Side-chain substitutions in a nanobody designed against a BON domain protein

The target was a BON domain-containing protein from Geodermatophilus obscurus, possibly a single domain of it: MSEMSTDRSPELGQYEIRLEGRLHSRWAAWFDGMSLTNESDGTTVLSGPVVDQAALHGLLQKVRDAGLPLISVAQVDPPRPMCPAPSLADPSTHTGRST

The starting binder was a nanobody (VHH) of 117 residues: QVQLQESGGGLVEAGGSLRLSCLGSGLFSSITLVGWFRQAPGKEREFVASINWRRGTTNYADSVKGRFTISRDNAKNTVYLQMSSLKPEDTAVYYCAGLGVYNHDVWGQGTQVTVSS

In silico complex, binder last:
Amino acid sequence: MSEMSTDRSPELGQYEIRLEGRLHSRWAAWFDGMSLTNESDGTTVLSGPVVDQAALHGLLQKVRDAGLPLISVAQVDPPRPMCPAPSLADPSTHTGRST
Amino acid sequence: QVQLQESGGGLVEAGGSLRLSCLGSGLFSSITLVGWFRQAPGKEREFVASINWRRGTTNYADSVKGRFTISRDNAKNTVYLQMSSLKPEDTAVYYCAGLGVYNHDVWGQGTQVTVSS
């Protein structure tokens, strides 16, 4: 029950953005709100919550501007099936718990 | 080999303006991105602004959007940070950083910006 909630809601959920190459950890500050992990296969993973599409596009723009080849963008913990169903006709997959 | 040198720091009144410069020397053509970072006493280093060297596209931290402008002068191998409407919380050491091919990075030694009220 937080549709009108503040800006802190992670409305798009958790994301992993995988980049080719290693990025020195001191650049982590450039990706506010994301964790930076260098993987053993020589890739860099940015992971964390993304609050809206503007934030996602901002992260991708930073990746592009850094010149790092983008391997993948994945939603790791997608929101519970956000029933796109019209809330009126369909019990909306029985959202009774909002209950 | 690339080296970065910041200049333009100093003491300025709240509400004032200051322009920082980051001069690159050496094989600057290997740099893809130049950014400004800052670190206030007792705080972690934070991102301020960046500019892609070839494309000129920019990014800004939310805390400085509308007040700071990053730009470049390719002929002078220089990146500028124009700071306006300065606040005491902008007080920090400002670092210029370059990210190059294969994720090699280079950092300047920093320049102090102090905003007095």

The site comprised two helical stretches of the target, one bearing R26, W27, A29 and W30 and the other Q61, K62, R64, D65 and A66, with L23, H24, G67 and L68 in adjoining loops. All structures and binding effects here were predicted from computer models, and none was measured. Numbering runs sequentially along each chain, without an antibody scheme. Substitutions were always in the binder, and each variant was compared with the parent sequence, the best design at that point.

The first variant combined L to H at position 33 in CDR1 with R to F at position 55 in CDR2, and its predicted binding was worse than the parent's. Binder L33 had packed against target W27, W30, D65 and A66, while binder R55 lay near the like charge of target R64. The variant could not be placed with confidence. A polar histidine may have suited the tryptophan surface poorly, but the two effects could not be separated.

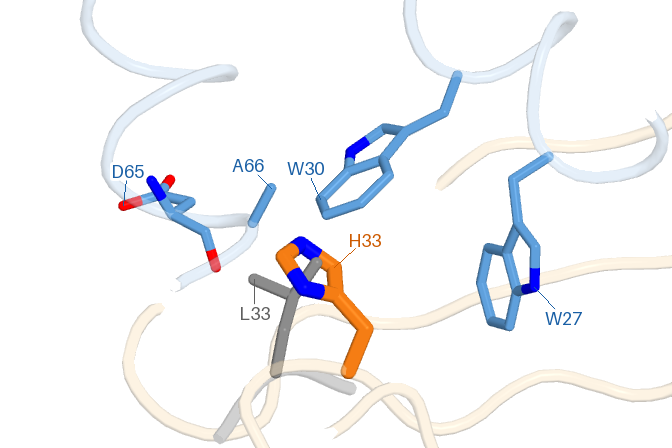
L to H at position 33 near target W27, W30, D65 and A66, with the old side chain gray, the new one orange and target residues blue. The close-ups each come from a single predicted structure, whose polar contacts are dashed; the discussion ignores those that don't recur across predictions.

With T to L at position 32 and T to H at position 57, the complex was predicted to be less tight than the parent's. Binder T32 had hydrogen-bonded to the backbone of target A66, and binder T57 to target D65. No reliable pose emerged, though leucine's lack of a hydrogen-bonding side chain offered one possible cause.

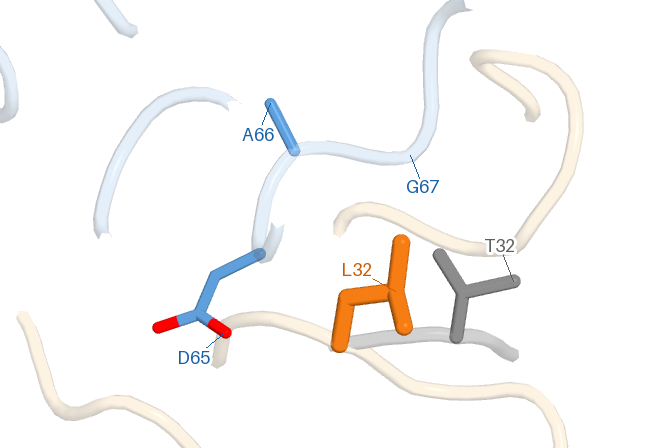
T to L at position 32, with target D65, A66 and G67.

What L to G at position 33 and N to L at position 103 produced was weaker predicted binding. Glycine removed the side chain that had spanned both target helices, and in CDR3 the asparagine had rested against target R22. The binding geometry was uncertain, but lost hydrophobic packing at position 33 was a plausible cost.

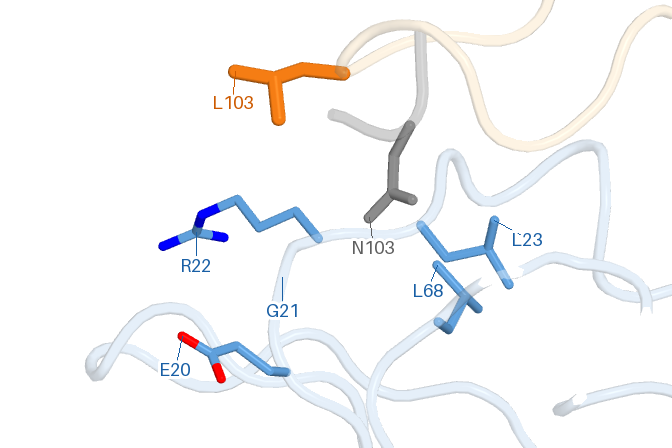
N to L at position 103, overlaid on the parent's pose, with target E20, G21, R22, L23 and L68.

Changing S to Q at position 50 and D to Y at position 105 gave a worse prediction than the parent. Binder S50 had sat against target W30. Binder D105 had formed a salt bridge with target R26 and both touched and hydrogen-bonded to target W27. The model found no convincing arrangement; tyrosine could not supply the charge, and glutamine may have been too long.

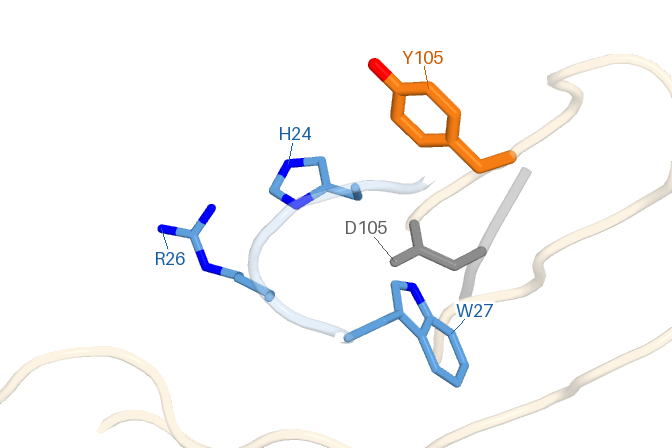
D to Y at position 105, with target H24, R26 and W27.

The variant with L to F at position 33 and S to V at position 50 was predicted to bind about as tightly as the parent. Binder F33 kept target W27, W30 and A66 but lost D65, while binder V50 reached W27 as well as W30. Elsewhere, binder T32 lost its hydrogen bond and binder N59 gained one to the backbone of target A29. These hydrophobic replacements seemed tolerable together, but were not carried forward.

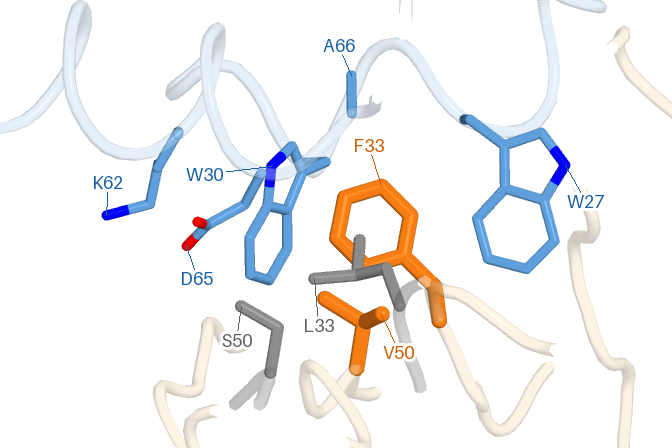
L to F at position 33 and S to V at position 50, with target W27, W30, K62, D65 and A66.

Substituting S to W at position 50 and T to I at position 57 weakened predicted binding. No dependable pose was found. Tryptophan may have crowded target W30, where serine had fitted, and isoleucine could not reproduce the threonine's hydrogen bond to target D65.

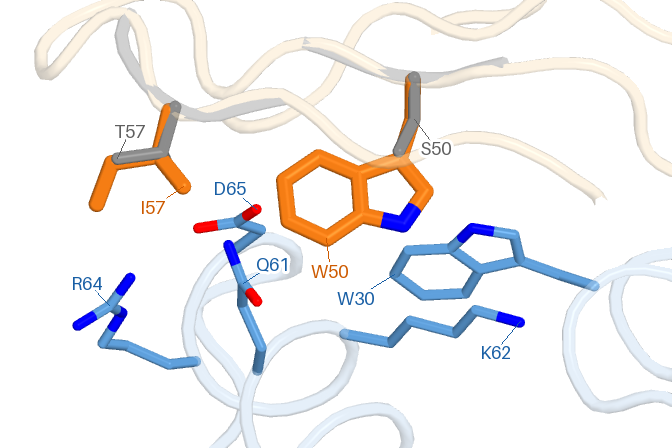
S to W at position 50 and T to I at position 57, overlaid on the parent's pose, with target W30, Q61, K62, R64 and D65.

For N to S at position 52 with N to H at position 59, both in CDR2, the prediction was far better than the parent's. Both asparagines had hydrogen-bonded to target D65, N52 through the target's backbone, and N59 had also touched target K62. Now the pose shifted: binder S52 packed on target W30 and D65, and binder H59 lay against W30 and hydrogen-bonded to the backbone of target A29. Binder T32 gained packing on target A66 and G67, and framework F37 on target R26. CDR2 had apparently settled better around W30, although neither substitution could be credited alone. This variant became the parent sequence.

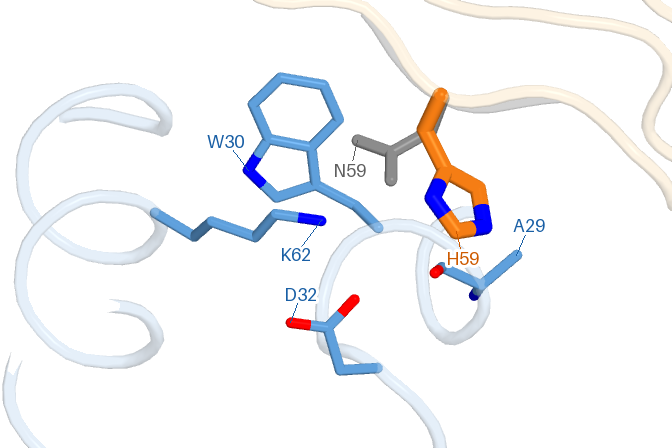
N to H at position 59, with the old binder laid onto the new pose, near target A29, W30, D32 and K62.

The complex carrying L to I at position 33 and L to V at position 99 was predicted to be far less tight than the new parent's. Binder L33 had covered target W27, W30 and A66, and binder L99 in CDR3 had covered target L23, W27 and A66. The pose became uncertain. Both replacements were hydrophobic but branched close to the backbone, suggesting that shape and reach mattered too.

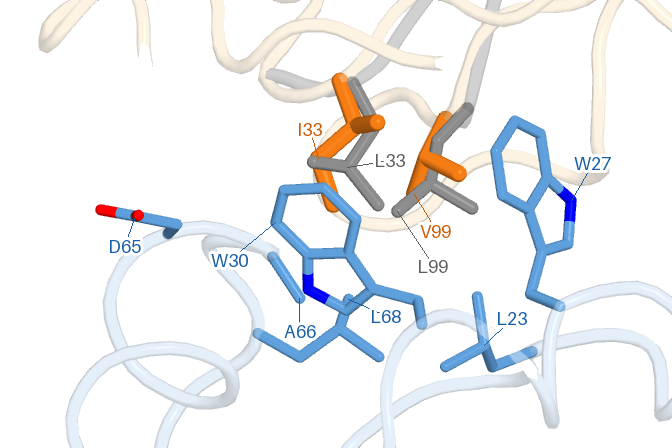
L to I at position 33 and L to V at position 99, with target L23, W27, W30, D65, A66 and L68.

The result of S to W at position 52 with D to Y at position 105 was much weaker predicted binding. The model could not settle on a placement. A bulky ring replaced the small serine beside target W30 and D65, and the charge pairing with target R26 was again removed; either could have been responsible.

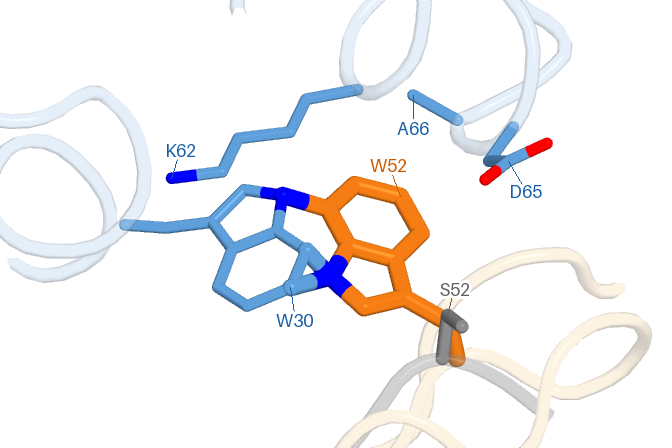
S to W at position 52, with target W30, K62, D65 and A66.

Against the parent, R to T at position 55 with T to R at position 57 was predicted to bind better. Binder R55 had formed a salt bridge with target D65, but close to the positive target R64. Binder T55 instead packed on D65 and hydrogen-bonded to it. At position 57, arginine kept the contact with target W30, turned a hydrogen bond with D65 into a salt bridge, reached target K62 and hydrogen-bonded to target Q61. Binder R54 also paired with D65, though it too lay near R64. The richer polar network probably explained the gain, and this variant became the parent sequence.

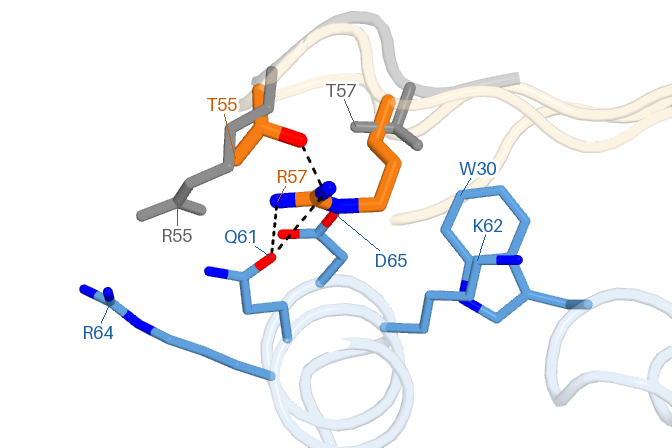
T to R at position 57 and R to T at position 55, with target W30, Q61, K62, R64 and D65.

With T to D at position 55 and Y to P at position 102, the modelled complex was far less tight than the parent's. The hydrogen bond from binder T55 to target D65 gave way to two neighbouring negative charges, a likely source of repulsion. Neither residue at position 102 made steady target contact, although proline could have altered the shape of CDR3.

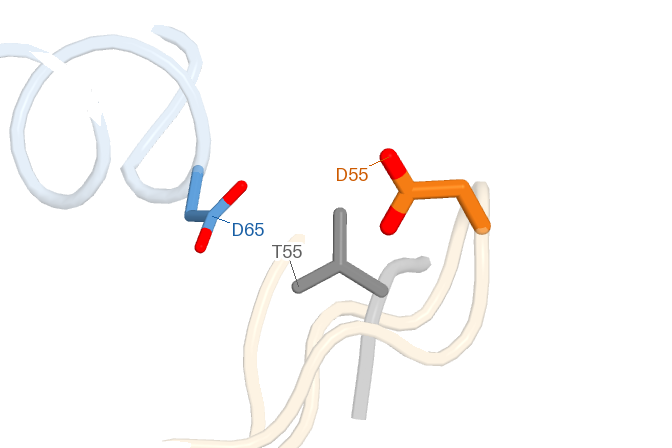
T to D at position 55, with target D65.

What G to D at position 35 and D to G at position 105 produced was much weaker predicted binding. Binder G35 had only grazed target W27, and aspartate may have put a charge into cramped space. Glycine at position 105 could retain neither the salt bridge to target R26 nor the side-chain bond to W27. No trustworthy pose was available to test either explanation.

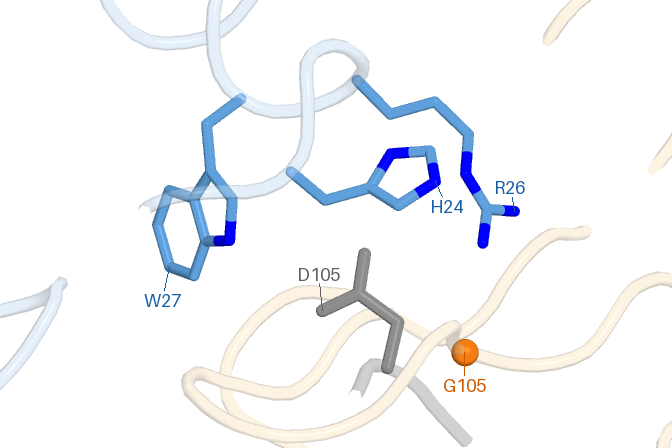
D to G at position 105, with target H24, R26 and W27.

Changing T to L at position 58 and Y to S at position 102 gave a prediction about equal to the parent's. Leucine, like threonine, merely brushed target W30 and K62, and position 102 still had no lasting contact. Binder S52 gained a hydrogen bond to target D65 without evident benefit, and the parent was kept.

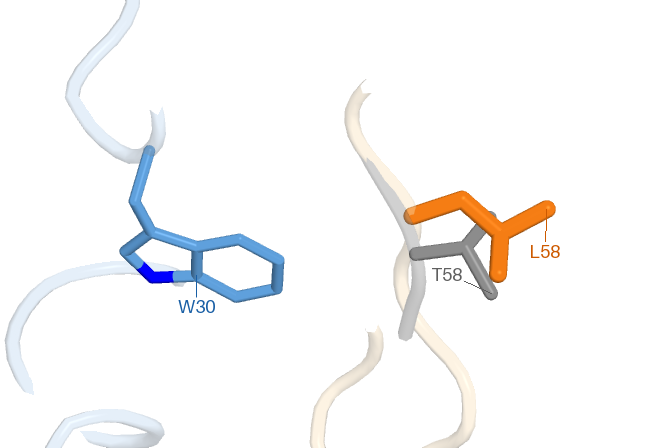
T to L at position 58, with target W30.

The variant with T to R at position 32 and H to N at position 59 was expected to bind about as tightly as the parent. Binder R32 still touched target A66, but hydrogen-bonded to the backbone of target G67 instead. Binder N59 kept the bond to the target A29 backbone and the packing on W30, while losing histidine's packing on A29 and bond to target K62. The trade appeared even, and the parent stayed.

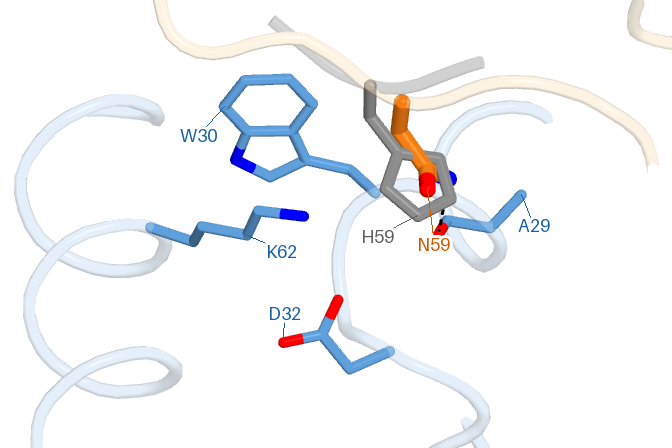
H to N at position 59, with target A29, W30, D32 and K62.

Substituting S to D at position 50 and Y to W at position 102 greatly weakened predicted binding. This was despite new contacts: binder D50 stayed on target W30 and formed a salt bridge with target K62, and binder W102 reached target E20. However, binder R54 lost its salt bridge to target D65, H59 its bond to K62, and L99 its contact with target A66. Burying a charge beside W30 may have cost more than the new pairing returned.

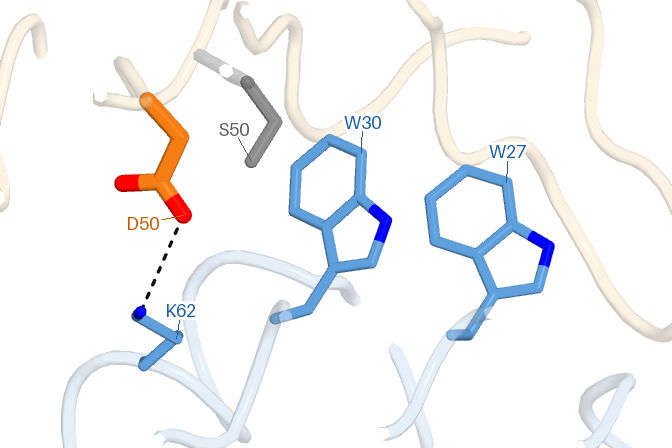
S to D at position 50, with target W27, W30 and K62.

For H to N at position 59 with Y to E at position 102, predicted binding was roughly equivalent, so the parent was retained. Asparagine again preserved the bond to the target A29 backbone and the packing on W30, and glutamate found no steady partner. Histidine's bond to target K62 therefore looked dispensable.

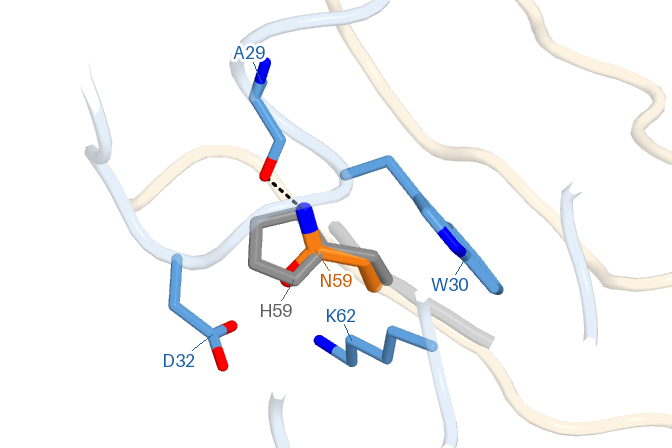
H to N at position 59, with target A29, W30, D32 and K62.

The complex with H to S at position 59 and V to R at position 101 was predicted to be tighter than the parent's. Binder S59 kept the hydrogen bond to the target A29 backbone and the contact with W30. Histidine's bond to target K62 disappeared, but the backbone of binder T58 now bonded to that lysine, perhaps because serine left more room. Neither valine nor arginine at position 101 made steady target contact, so the contacts did not reveal its share of the gain. This variant became the parent sequence.

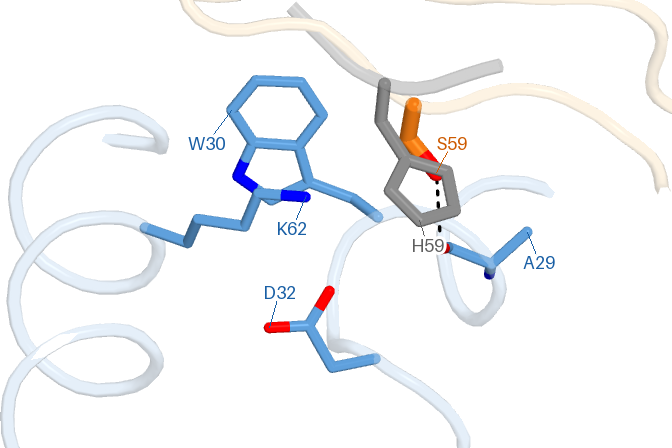
H to S at position 59, with target A29, W30, D32 and K62.

What I to P at position 51 and L to T at position 99 produced was far weaker predicted binding. Position 51 only skimmed target W30 before and after, but proline may have distorted CDR2: binder R54 lost its salt bridge to target D65, and R57 its packing on W30. The shorter, polar T99 kept target L23 and W27 but no longer reached A66.

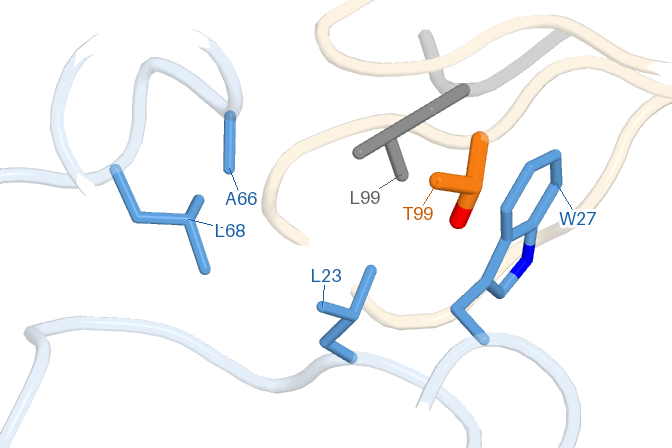
L to T at position 99, with target L23, W27, A66 and L68.

The best design overall carried N to S at position 52, R to T at position 55, T to R at position 57, N to S at position 59 (by way of H) and V to R at position 101. It had a confidently modelled interface and was predicted to bind far better than the starting nanobody: QVQLQESGGGLVEAGGSLRLSCLGSGLFSSITLVGWFRQAPGKEREFVASISWRTGRTSYADSVKGRFTISRDNAKNTVYLQMSSLKPEDTAVYYCAGLGRYNHDVWGQGTQVTVSS

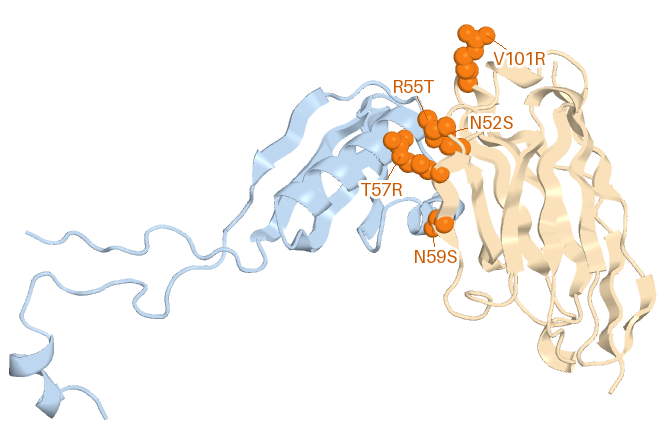
The final complex, with the target pale blue, the binder pale orange and side chains differing from the start as orange spheres.

The predictions favored hydrophobic cover for the target's W27, W30 and A66, supplied by binder L33 and L99, with framework F37, F47 and W107 packing on the helix from target R26 to A29. Phenylalanine was tolerated at position 33 alongside valine at 50. Against target W30, they favored small, uncharged residues at positions 50, 52 and 59, the last able to hydrogen-bond to the target A29 backbone. Target D65 was best served by hydrogen-bond donors and positive charge, from binder R54, T55 and R57, and target R26 and W27 by binder D105.

Since substitutions came in pairs, the warnings were inferences. The predictions disfavored variants that removed the aspartate at position 105, put tryptophan at 50 or 52, placed an acid at 35, 50 or 55, introduced proline at 51 or 102, or gave 33 or 99 a smaller, polar or beta-branched side chain.